Scientist: The target is the bacterial AmmeMemoRadiSam system protein A, possibly a single domain of it. Its site combines a proline-rich loop, neighbouring strands, and helices bearing hydrophobic and charged side chains.

The target sequence is: MPADRNRTDHQNDAIAGLLVPIARHSIQHGLRSNSPRSIKASDLPLEIRAPGASFVTLKIGERLRGCIGTLEAHQPLGLDVNHNAYKAAFSDPRFPPLNINECGNLNIHISILTAPVPFPAQSEQDLLRQIRPKQDGLYLTYANNRATFLPSVWSIFPDPNRFVNELKIKAGLPADFWSDEIQFQRYTVIDVDAGTL

The starting minibinder, 87 residues long, is: MSFEEAFEKYQENDAMSDVELLSLEELEKGLYRFKAKFKNFEGERLIAQAYYDEDDGFAEDWLKHEDNEDGEPLYDSAPLEKIEEDD

The two are predicted to dock like this:
């Protein structure tokens, strides 16, 4: 079955309205308590209880201040956002923990990865015909080798053949490698602007 | 802008020190793959791999602890973040 690409703007608005407070409260709690906020899955609204993967990006002005995310869904989306927001603020190894003096200028963005769906292909040529530049994120697995490119990577590798070959390299495979046992999945990203903290 | 100019801007991060370019490969005209190591705010030694496109800016690929290059990355790259050009 193809991915359900038709999550409506209405559903996305509802999900955004639920995730924004979670991200904000996670960071606010971390400033007070120096620890992640604890949320039970059973306390989450149903719309954000299904497994989901997210990235939380923090900026001050145009400068990156933290960005942590999940590539493979393994927990309810609401918990994933809670966790990633905290880590982006306090546990991104590129930055010191967020300081209270920074909060008035902190912009929060949430990226929600849609559930990856199998991307069957009869051959590499078939894969290259089907993939959609600027739309598809692509996940590759082959035995213990795995990697993904988010859709934004198309701006660097706009040619599908190059995009796929570079994904193989990222996964630790030769650029020209092919096996019928390679499995691909495709996904997209929904962007949510959570505004200033 | 050239890689050299862009890389100087890349390392203008107040949380980074001791930045060292480890490798640079031009994949095609105007498109580069590079690795750099640096110390973060807490003195941890990190290695990053990223791409630079003269037209589209930087795209981070992965980040690891320097002493764990063969292991899992600390995270796979965030959504692409362009280098800020002069405003």
């Amino acid at each position: 079955m193809p991915a359900d690409r038709n999550r409506t703007d209405h559903q996305n608005d509802a999900i955004a309205g639920l995730l924004v407070p979670i991200a904000r409260h996670s960071i606010q709690h971390g400033l007070r308590s120096n620890s992640p906020r604890s949320i039970k899955a059973s306390d989450l609204p149903l719309e954000i209880r299904a497994p989901g993967a997210s990235f939380v990006t923090l900026k001050i002005g145009e400068r990156l201040r933290g960005c942590i995310g999940t590539l493979e869904a393994h927990q309810p989306l609401g918990l994933d956002v809670n966790h990633n927001a905290y880590k982006a603020a306090f546990s991104d190894p590129r930055f010191p923990p967020l300081n209270i003096n920074e909060c008035g200028n902190l912009n929060i963005h949430i990226s929600i990865l849609t559930a990856p769906v199998p991307f069957p292909a009869q051959s590499e040529q078939d894969l290259l015909r089907q993939i959609r530049p600027k739309q598809d994120g692509l996940y590759l697995t082959y035995a213990n080798n795995r990697a993904t490119f988010l859709p934004s990577v198309w701006s660097i590798f706009p040619d599908p053949n190059r995009f796929v070959n570079e994904l193989k390299i990222k996964a630790g495979l030769p650029a020209d490698f092919w096996s019928d046992e390679i499995q691909f999945q495709r996904y997209t990203v929904i962007d949510v602007d959570a505004g200033t903290l | 802008m050239s890689f050299e100019e862009a890389f100087e801007k890349y390392q203008e991060n107040d949380a980074m020190s001791d930045v060292e370019l480890l490798s640079l490969e031009e994949l095609e005209k105007g498109l580069y793959r590079f690795k750099a190591k640096f110390k973060n705010f807490e003195g941890e030694r990190l290695i990053a791999q990223a791409y630079y496109d003269e037209d589209d800016g930087f795209a981070e690929d992965w980040l690891k602890h320097e002493d764990n290059e063969d292991g899992e990355p600390l995270y796979d790259s965030a959504p692409l973040e362009k280098i800020e050009e002069d405003d």

Colleague: All structures and binding outcomes here are computed predictions, not measurements.

Scientist: The binder's Tyr51, on strand 3, rests against target Ile156 and Phe157. True or false: Y51I would outperform the start.

Colleague: False, they are predicted to tie, so the start remains the current lead. Ile51 keeps only Phe157. Binder Leu27 loses its contacts, and binder Asp61 its salt bridge to target Lys170. The contacts don't explain the tie.

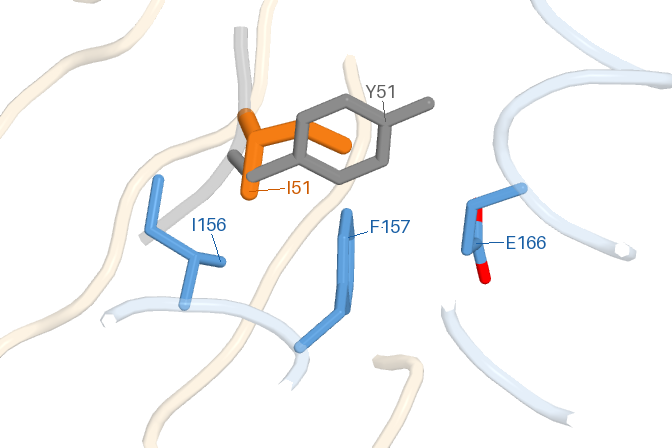
Y51I beside target Ile156, Phe157 and Glu166, with the old side chain gray, the new one orange and target residues blue. Dashes in these pictures mark polar contacts in a single prediction; a bond that most other predictions lack is treated as absent in the text.

Scientist: On binder strand 1, Leu27 touches target Phe157 and makes a backbone hydrogen bond to Arg162. On strand 2, Asn40 hydrogen-bonds to target Pro93's backbone. What's L27W+N40W likely to do to binding?

Colleague: Likely diminish it greatly. No reliable binding arrangement emerges. The bulky tryptophans may not fit, though neither can be blamed individually.

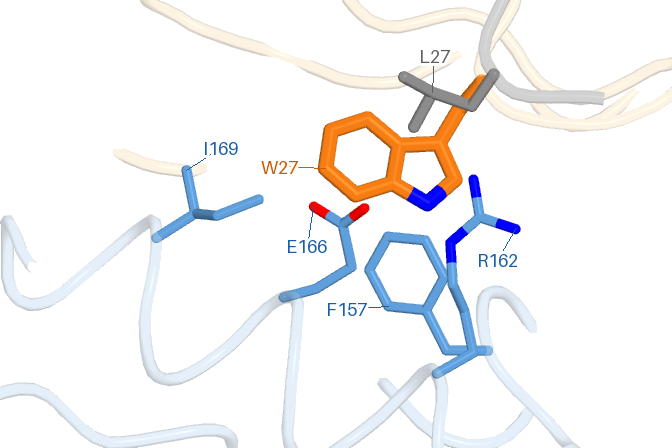
L27W, laid onto the earlier pose, near target Phe157, Arg162, Glu166 and Ile169.

Scientist: Asp76, on binder strand 5, touches target Leu71 and pairs with Lys170. Binder loop residue Leu80 contacts target Val153 and Ile156, and its backbone hydrogen-bonds to Ser152. True or false: D76N+L80F no longer binds as well as the current lead.

Colleague: False, predicted binding is about the same, so the lead stays. Asn76 grazes target Ile68, Phe80 meets Phe149 and Val153, and binder Glu81 gains target Cys67. New packing may offset the lost polar bonds.

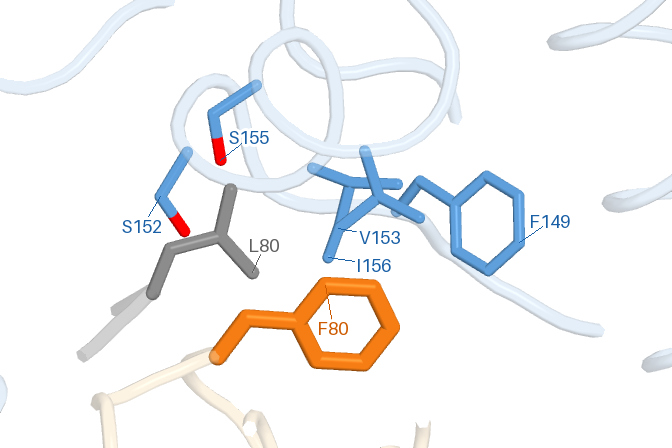
L80F among target Phe149, Ser152, Val153 and Ile156.

Scientist: Ala15, in a binder loop, touches target Phe95. How would A15Y affect complex formation?

Colleague: It is predicted to favour it, and this design becomes the current lead. Tyr15 reaches both Phe95 and Pro96 on the target. Covering more of that loop plausibly outweighs the contacts lost by binder Pro79 and Glu81.

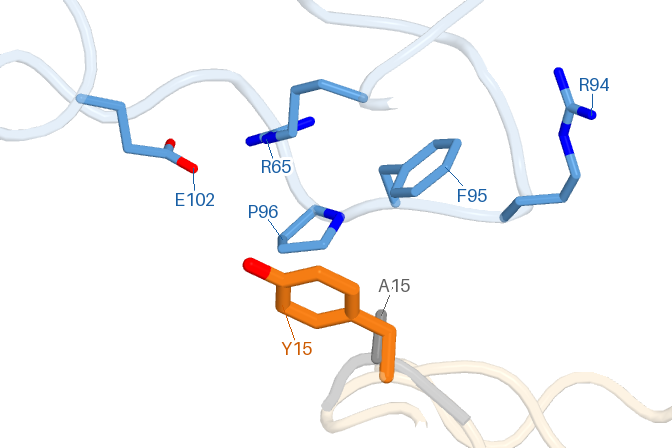
A15Y beside target Arg94, Phe95 and Pro96.

Scientist: Binder loop residue Ala78 only brushes target Arg94. Should I worry about A78Q?

Colleague: No, it seems to leave predicted binding alone, and isn't carried forward. Gln78 lies against target Leu150, but a flexible polar side chain probably gains little from a hydrophobic neighbour.

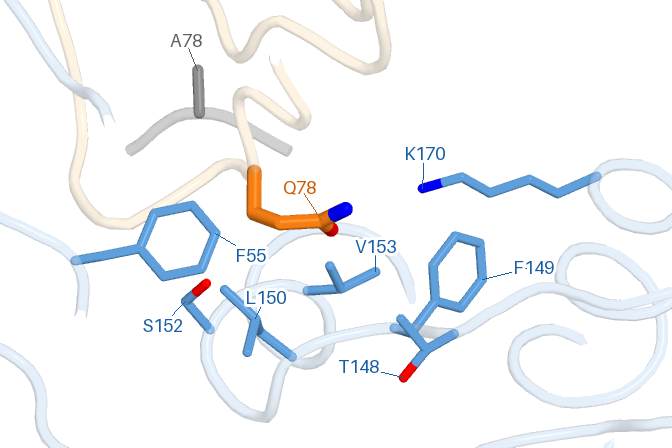
A78Q near target Phe55, Phe149 and Leu150.

Scientist: In the current lead, binder Asp76 rests on target Leu71. True or false: D76F would outperform that design.

Colleague: False, it is expected to underperform. Phe76 still touches Leu71, but the binder shifts and its Leu74 leaves target Pro93. Since asparagine is tolerated here in a paired swap, the ring's bulk may be the problem.

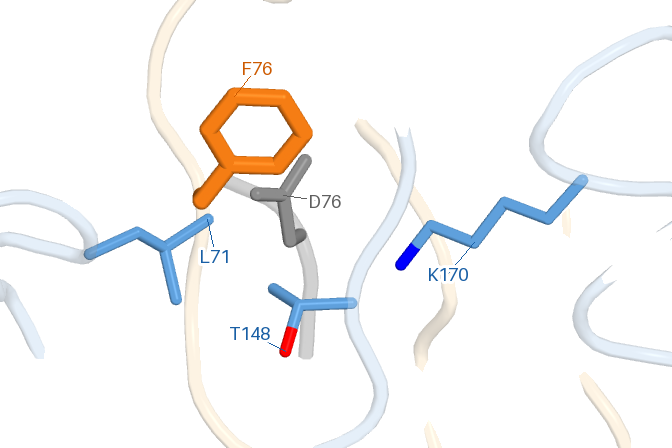
D76F with target Leu71, Thr148 and Lys170.

Scientist: Leu31, on binder strand 2, contacts target Phe157, while binder Leu80 contacts target Ile156. What's L31V+L80E likely to do?

Colleague: Likely weaken binding. Val31 just skims Ile156, Glu80 has no lasting partner, and the binder moves, parting its Leu74 from target Pro93. Shortening one leucine or replacing the other with a charge could each erode hydrophobic packing.

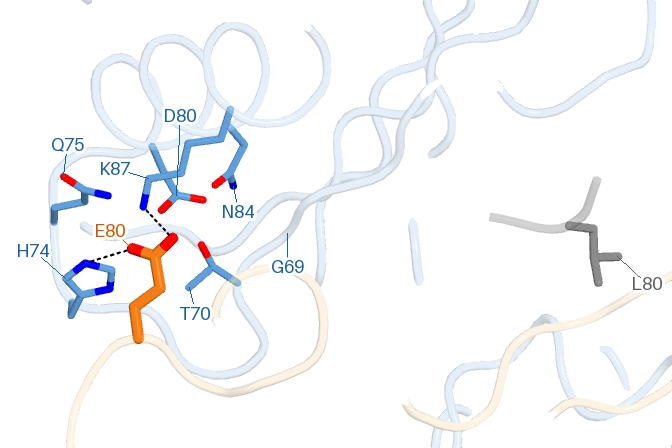
L80E, with the old binder laid onto the new pose, near target Thr70, His74, Gln75 and Asp80.

Scientist: Binder Leu27 has its packing on target Phe157 and its backbone bond to Arg162. True or false: with L27F, the binder falls behind the current lead.

Colleague: True, it is predicted to bind less well. Phe27 touches both residues but lacks the hydrogen bond. Binder Leu31 loses Phe157 and binder Leu74 loses target Pro93, although binder Pro79 regains contacts. The ring may disturb a fit that suits leucine.

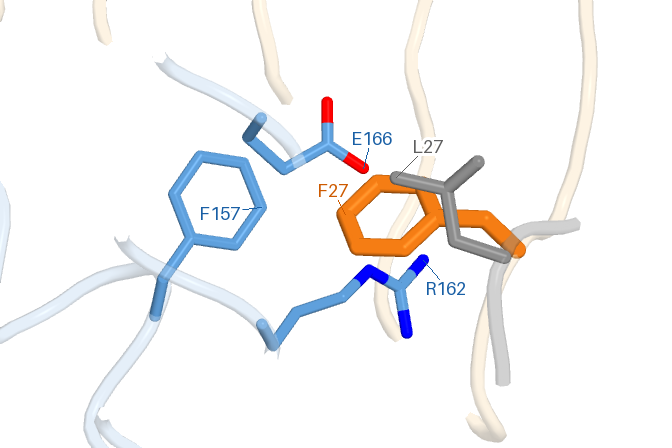
L27F beside target Phe157, Arg162 and Glu166.

Scientist: Binder Tyr51 still lies against target Ile156 and Phe157. Predict the effect of Y51I now that Tyr15 is present.

Colleague: Complex formation is predicted to be disfavoured. Ile51 again keeps only Phe157, while binder Ala59 loses Ile156 and binder Asp61 its bridge to target Lys170. Thinner coverage of Ile156 may matter here, though the earlier tie suggests the cost depends on the surrounding design.

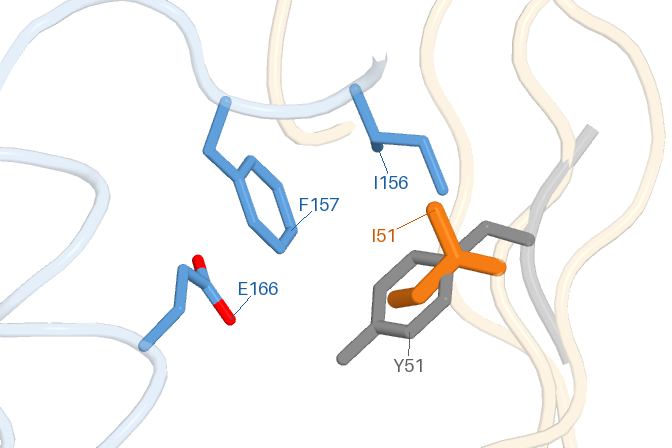
Y51I with target Ile156, Phe157 and Glu166.

Scientist: Should I worry about Y51F, replacing that same tyrosine against target Ile156 and Phe157?

Colleague: No, modelled binding hardly changes, and the lead stays. Phe51 keeps both contacts, though binder Leu74 loses target Pro93. In this design the ring apparently suffices without its hydroxyl.

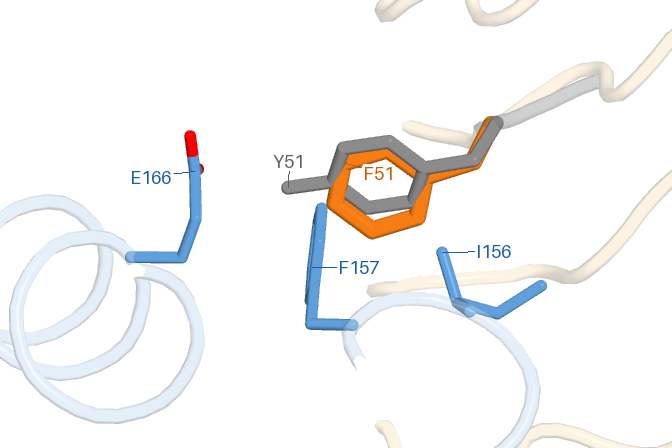
Y51F with target Ile156, Phe157 and Glu166.

Scientist: Asp14, on binder helix 1, has no stable target contact, and Asp56, on strand 4, grazes target Ser155. True or false: D14N+D56K would outperform the current lead.

Colleague: True, it is predicted to bind better, and both swaps carry forward. Asn14 settles against target Phe95, Lys56 hydrogen-bonds to Ser155's backbone, and binder Tyr51 gains a hydrogen bond to target Glu166. A neutral amide may sit more easily by an aromatic ring, and lysine reaches farther, but their contributions can't be separated.

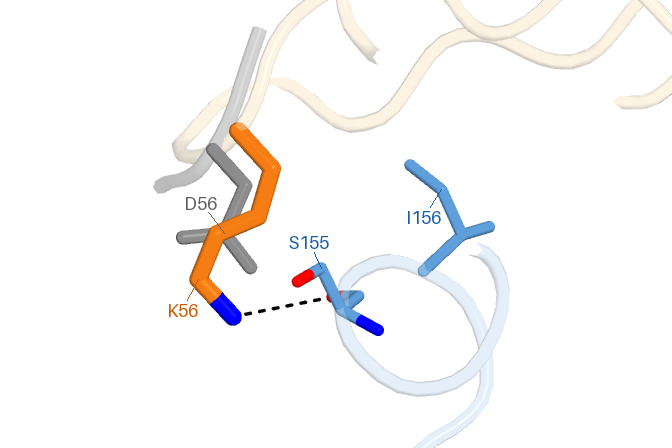
D56K beside target Ser155 and Ile156.

Scientist: With binder Asn14 on target Phe95, and binder Leu27 engaging target Phe157 and Arg162, what's N14D+L27K likely to do?

Colleague: Likely diminish binding sharply. Asp14 loses Phe95. Lys27 keeps the backbone bond and forms a salt bridge with target Glu166, but gives up Phe157. Binder Tyr51 loses its bond to Glu166, and binder Pro79 leaves target Cys67. The new charge pair apparently can't repay these combined losses.

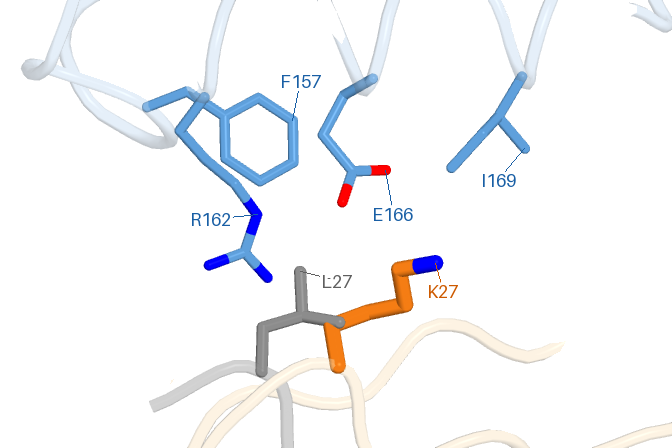
L27K near target Phe157, Arg162, Glu166 and Ile169.

Scientist: Tyr75, on binder strand 5, now lies against target Arg94 and hydrogen-bonds to it. True or false: Y75V no longer binds as well as the current lead.

Colleague: False, it is predicted to bind far better and becomes the current lead. Val75 contacts both Pro93 and Arg94 on the target. Compact valine, well suited to strands, probably fits this loop more snugly. The gain comes despite binder Ala59 losing target Ile156 and binder Asp61 losing its salt bridge.

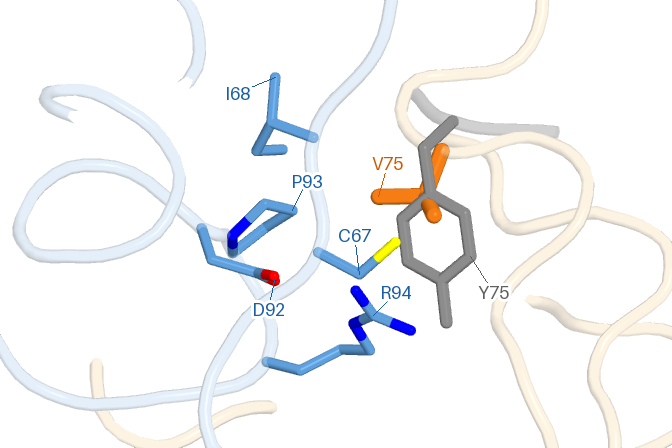
Y75V beside target Asp92, Pro93 and Arg94.

Scientist: Binder loop residue Phe41 spans target Pro93, Arg94, Phe95, Pro96 and Pro97. Predict the outcome of F41E.

Colleague: Complex formation is expected to be disfavoured. Glu41 only brushes Pro96, and binder Asn13 loses its hydrogen bond to target Arg63, although binder Asp61 recovers its bridge. A carboxylate is probably a poor substitute for an aromatic face against prolines.

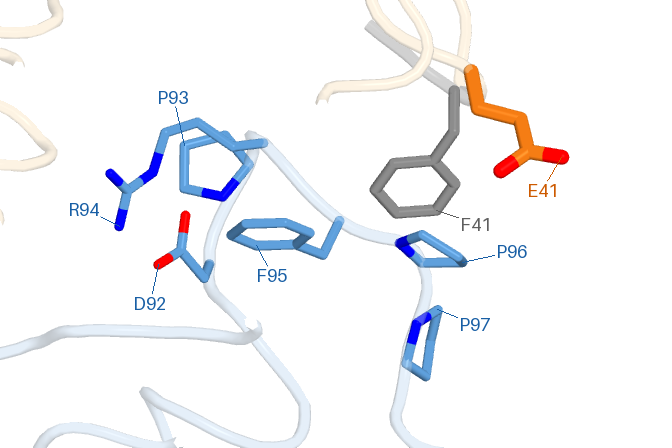
F41E beside target residues Asp92 through Pro97.

Scientist: Asn13, on binder helix 1, hydrogen-bonds to target Arg63. Binder loop residue Ser77 touches target Phe55 and Leu150 and hydrogen-bonds to Lys170. Should I worry about N13Q+S77W?

Colleague: Yes, binding is predicted to worsen. Gln13 merely touches Arg63. Trp77 meets target Leu150 and Val153 and hydrogen-bonds to Ser152. Binder Ala59, Asp61 and Asp76 gain contacts, while binder Arg33 loses target Ile169. Losing either original hydrogen bond might outweigh the additions.

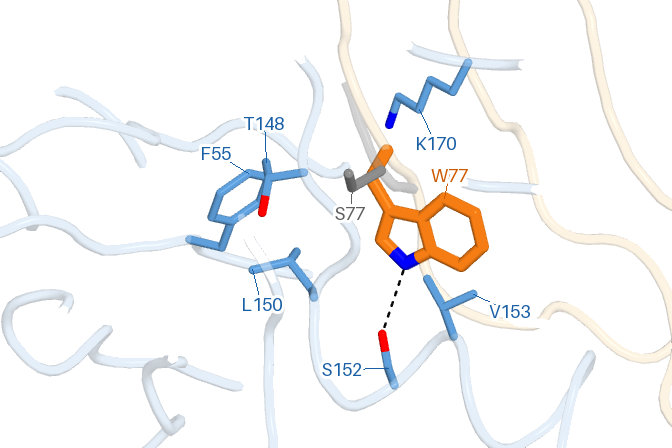
S77W among target Phe55, Leu150, Ser152, Val153 and Lys170.

Scientist: Binder Val75 sits against target Pro93 and Arg94. True or false: V75W would outperform the current lead.

Colleague: False, predicted binding is far worse. Trp75 keeps only Arg94, binder Leu63 loses Pro93, and binder Ser77 loses its bond to target Lys170, though binder Ala59 and Asp61 regain contacts. With tyrosine also well behind valine, this spot seems too tight for large rings.

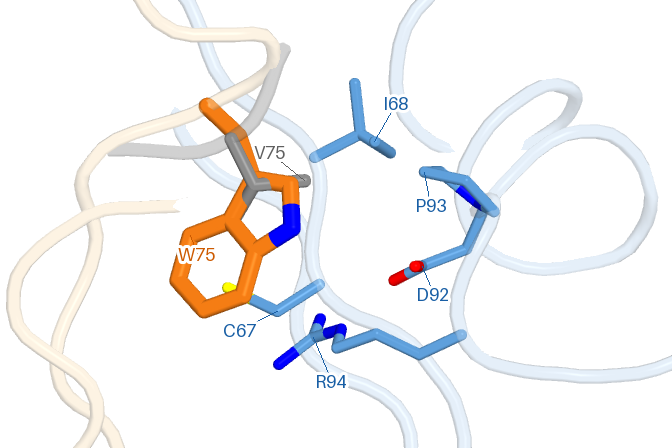
V75W beside target Asp92, Pro93 and Arg94.

Scientist: Given binder Asn13's hydrogen bond to target Arg63, what's N13E likely to do?

Colleague: Likely reduce binding. Glu13 touches Arg63 without a hydrogen bond or salt bridge, despite their opposite charges. Binder Phe41 loses target Pro93, while binder Asp61 regains its bridge. Like glutamine, glutamate may be one carbon too long for the bonding geometry.

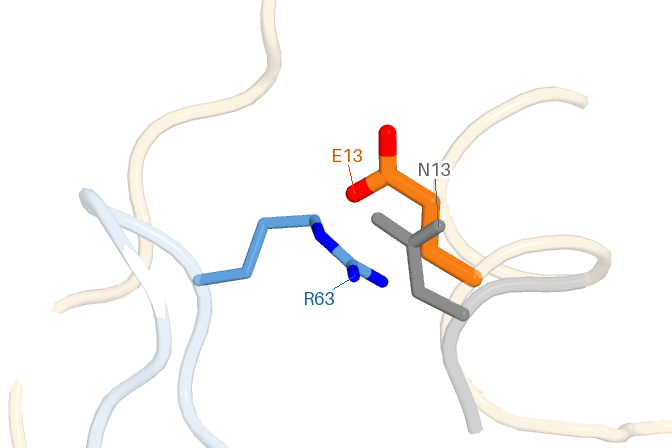
N13E beside target Arg63.

Scientist: Which design is best overall?

Colleague: The one carrying D14N+A15Y+D56K+Y75V, which has a confidently modelled interface and is predicted to bind far better than the start.

Its sequence is: MSFEEAFEKYQENNYMSDVELLSLEELEKGLYRFKAKFKNFEGERLIAQAYYDEDKGFAEDWLKHEDNEDGEPLVDSAPLEKIEEDD

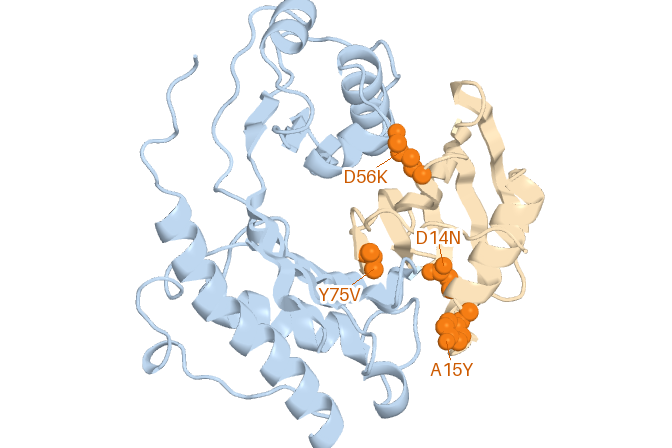
The final complex, with the target pale blue, the binder pale orange and side chains that differ from the start as orange spheres.

Scientist: So what does this target want from a binder?

Colleague: The predictions favour close packing on the target's loop from Pro93 to Pro97, using aromatic rings at binder positions 15 and 41 and a compact valine at 75. Around target Ile156 and Phe157, they favour leucine at binder position 27, probably leucine at 31, and an aromatic ring at 51.

Among polar residues, they favour binder Asn13 facing target Arg63, and binder Asn14 together with Lys56. The best design also retains salt bridges from binder Arg33, Glu60 and Asp76 to target Glu166, Arg94 and Lys170, respectively.

They argue against large rings at binder positions 27, 75 and 76, glutamate at 41, and longer side chains at 13. An added salt bridge is no guarantee of a gain, since several designs acquire one while losing packing and are predicted to bind worse.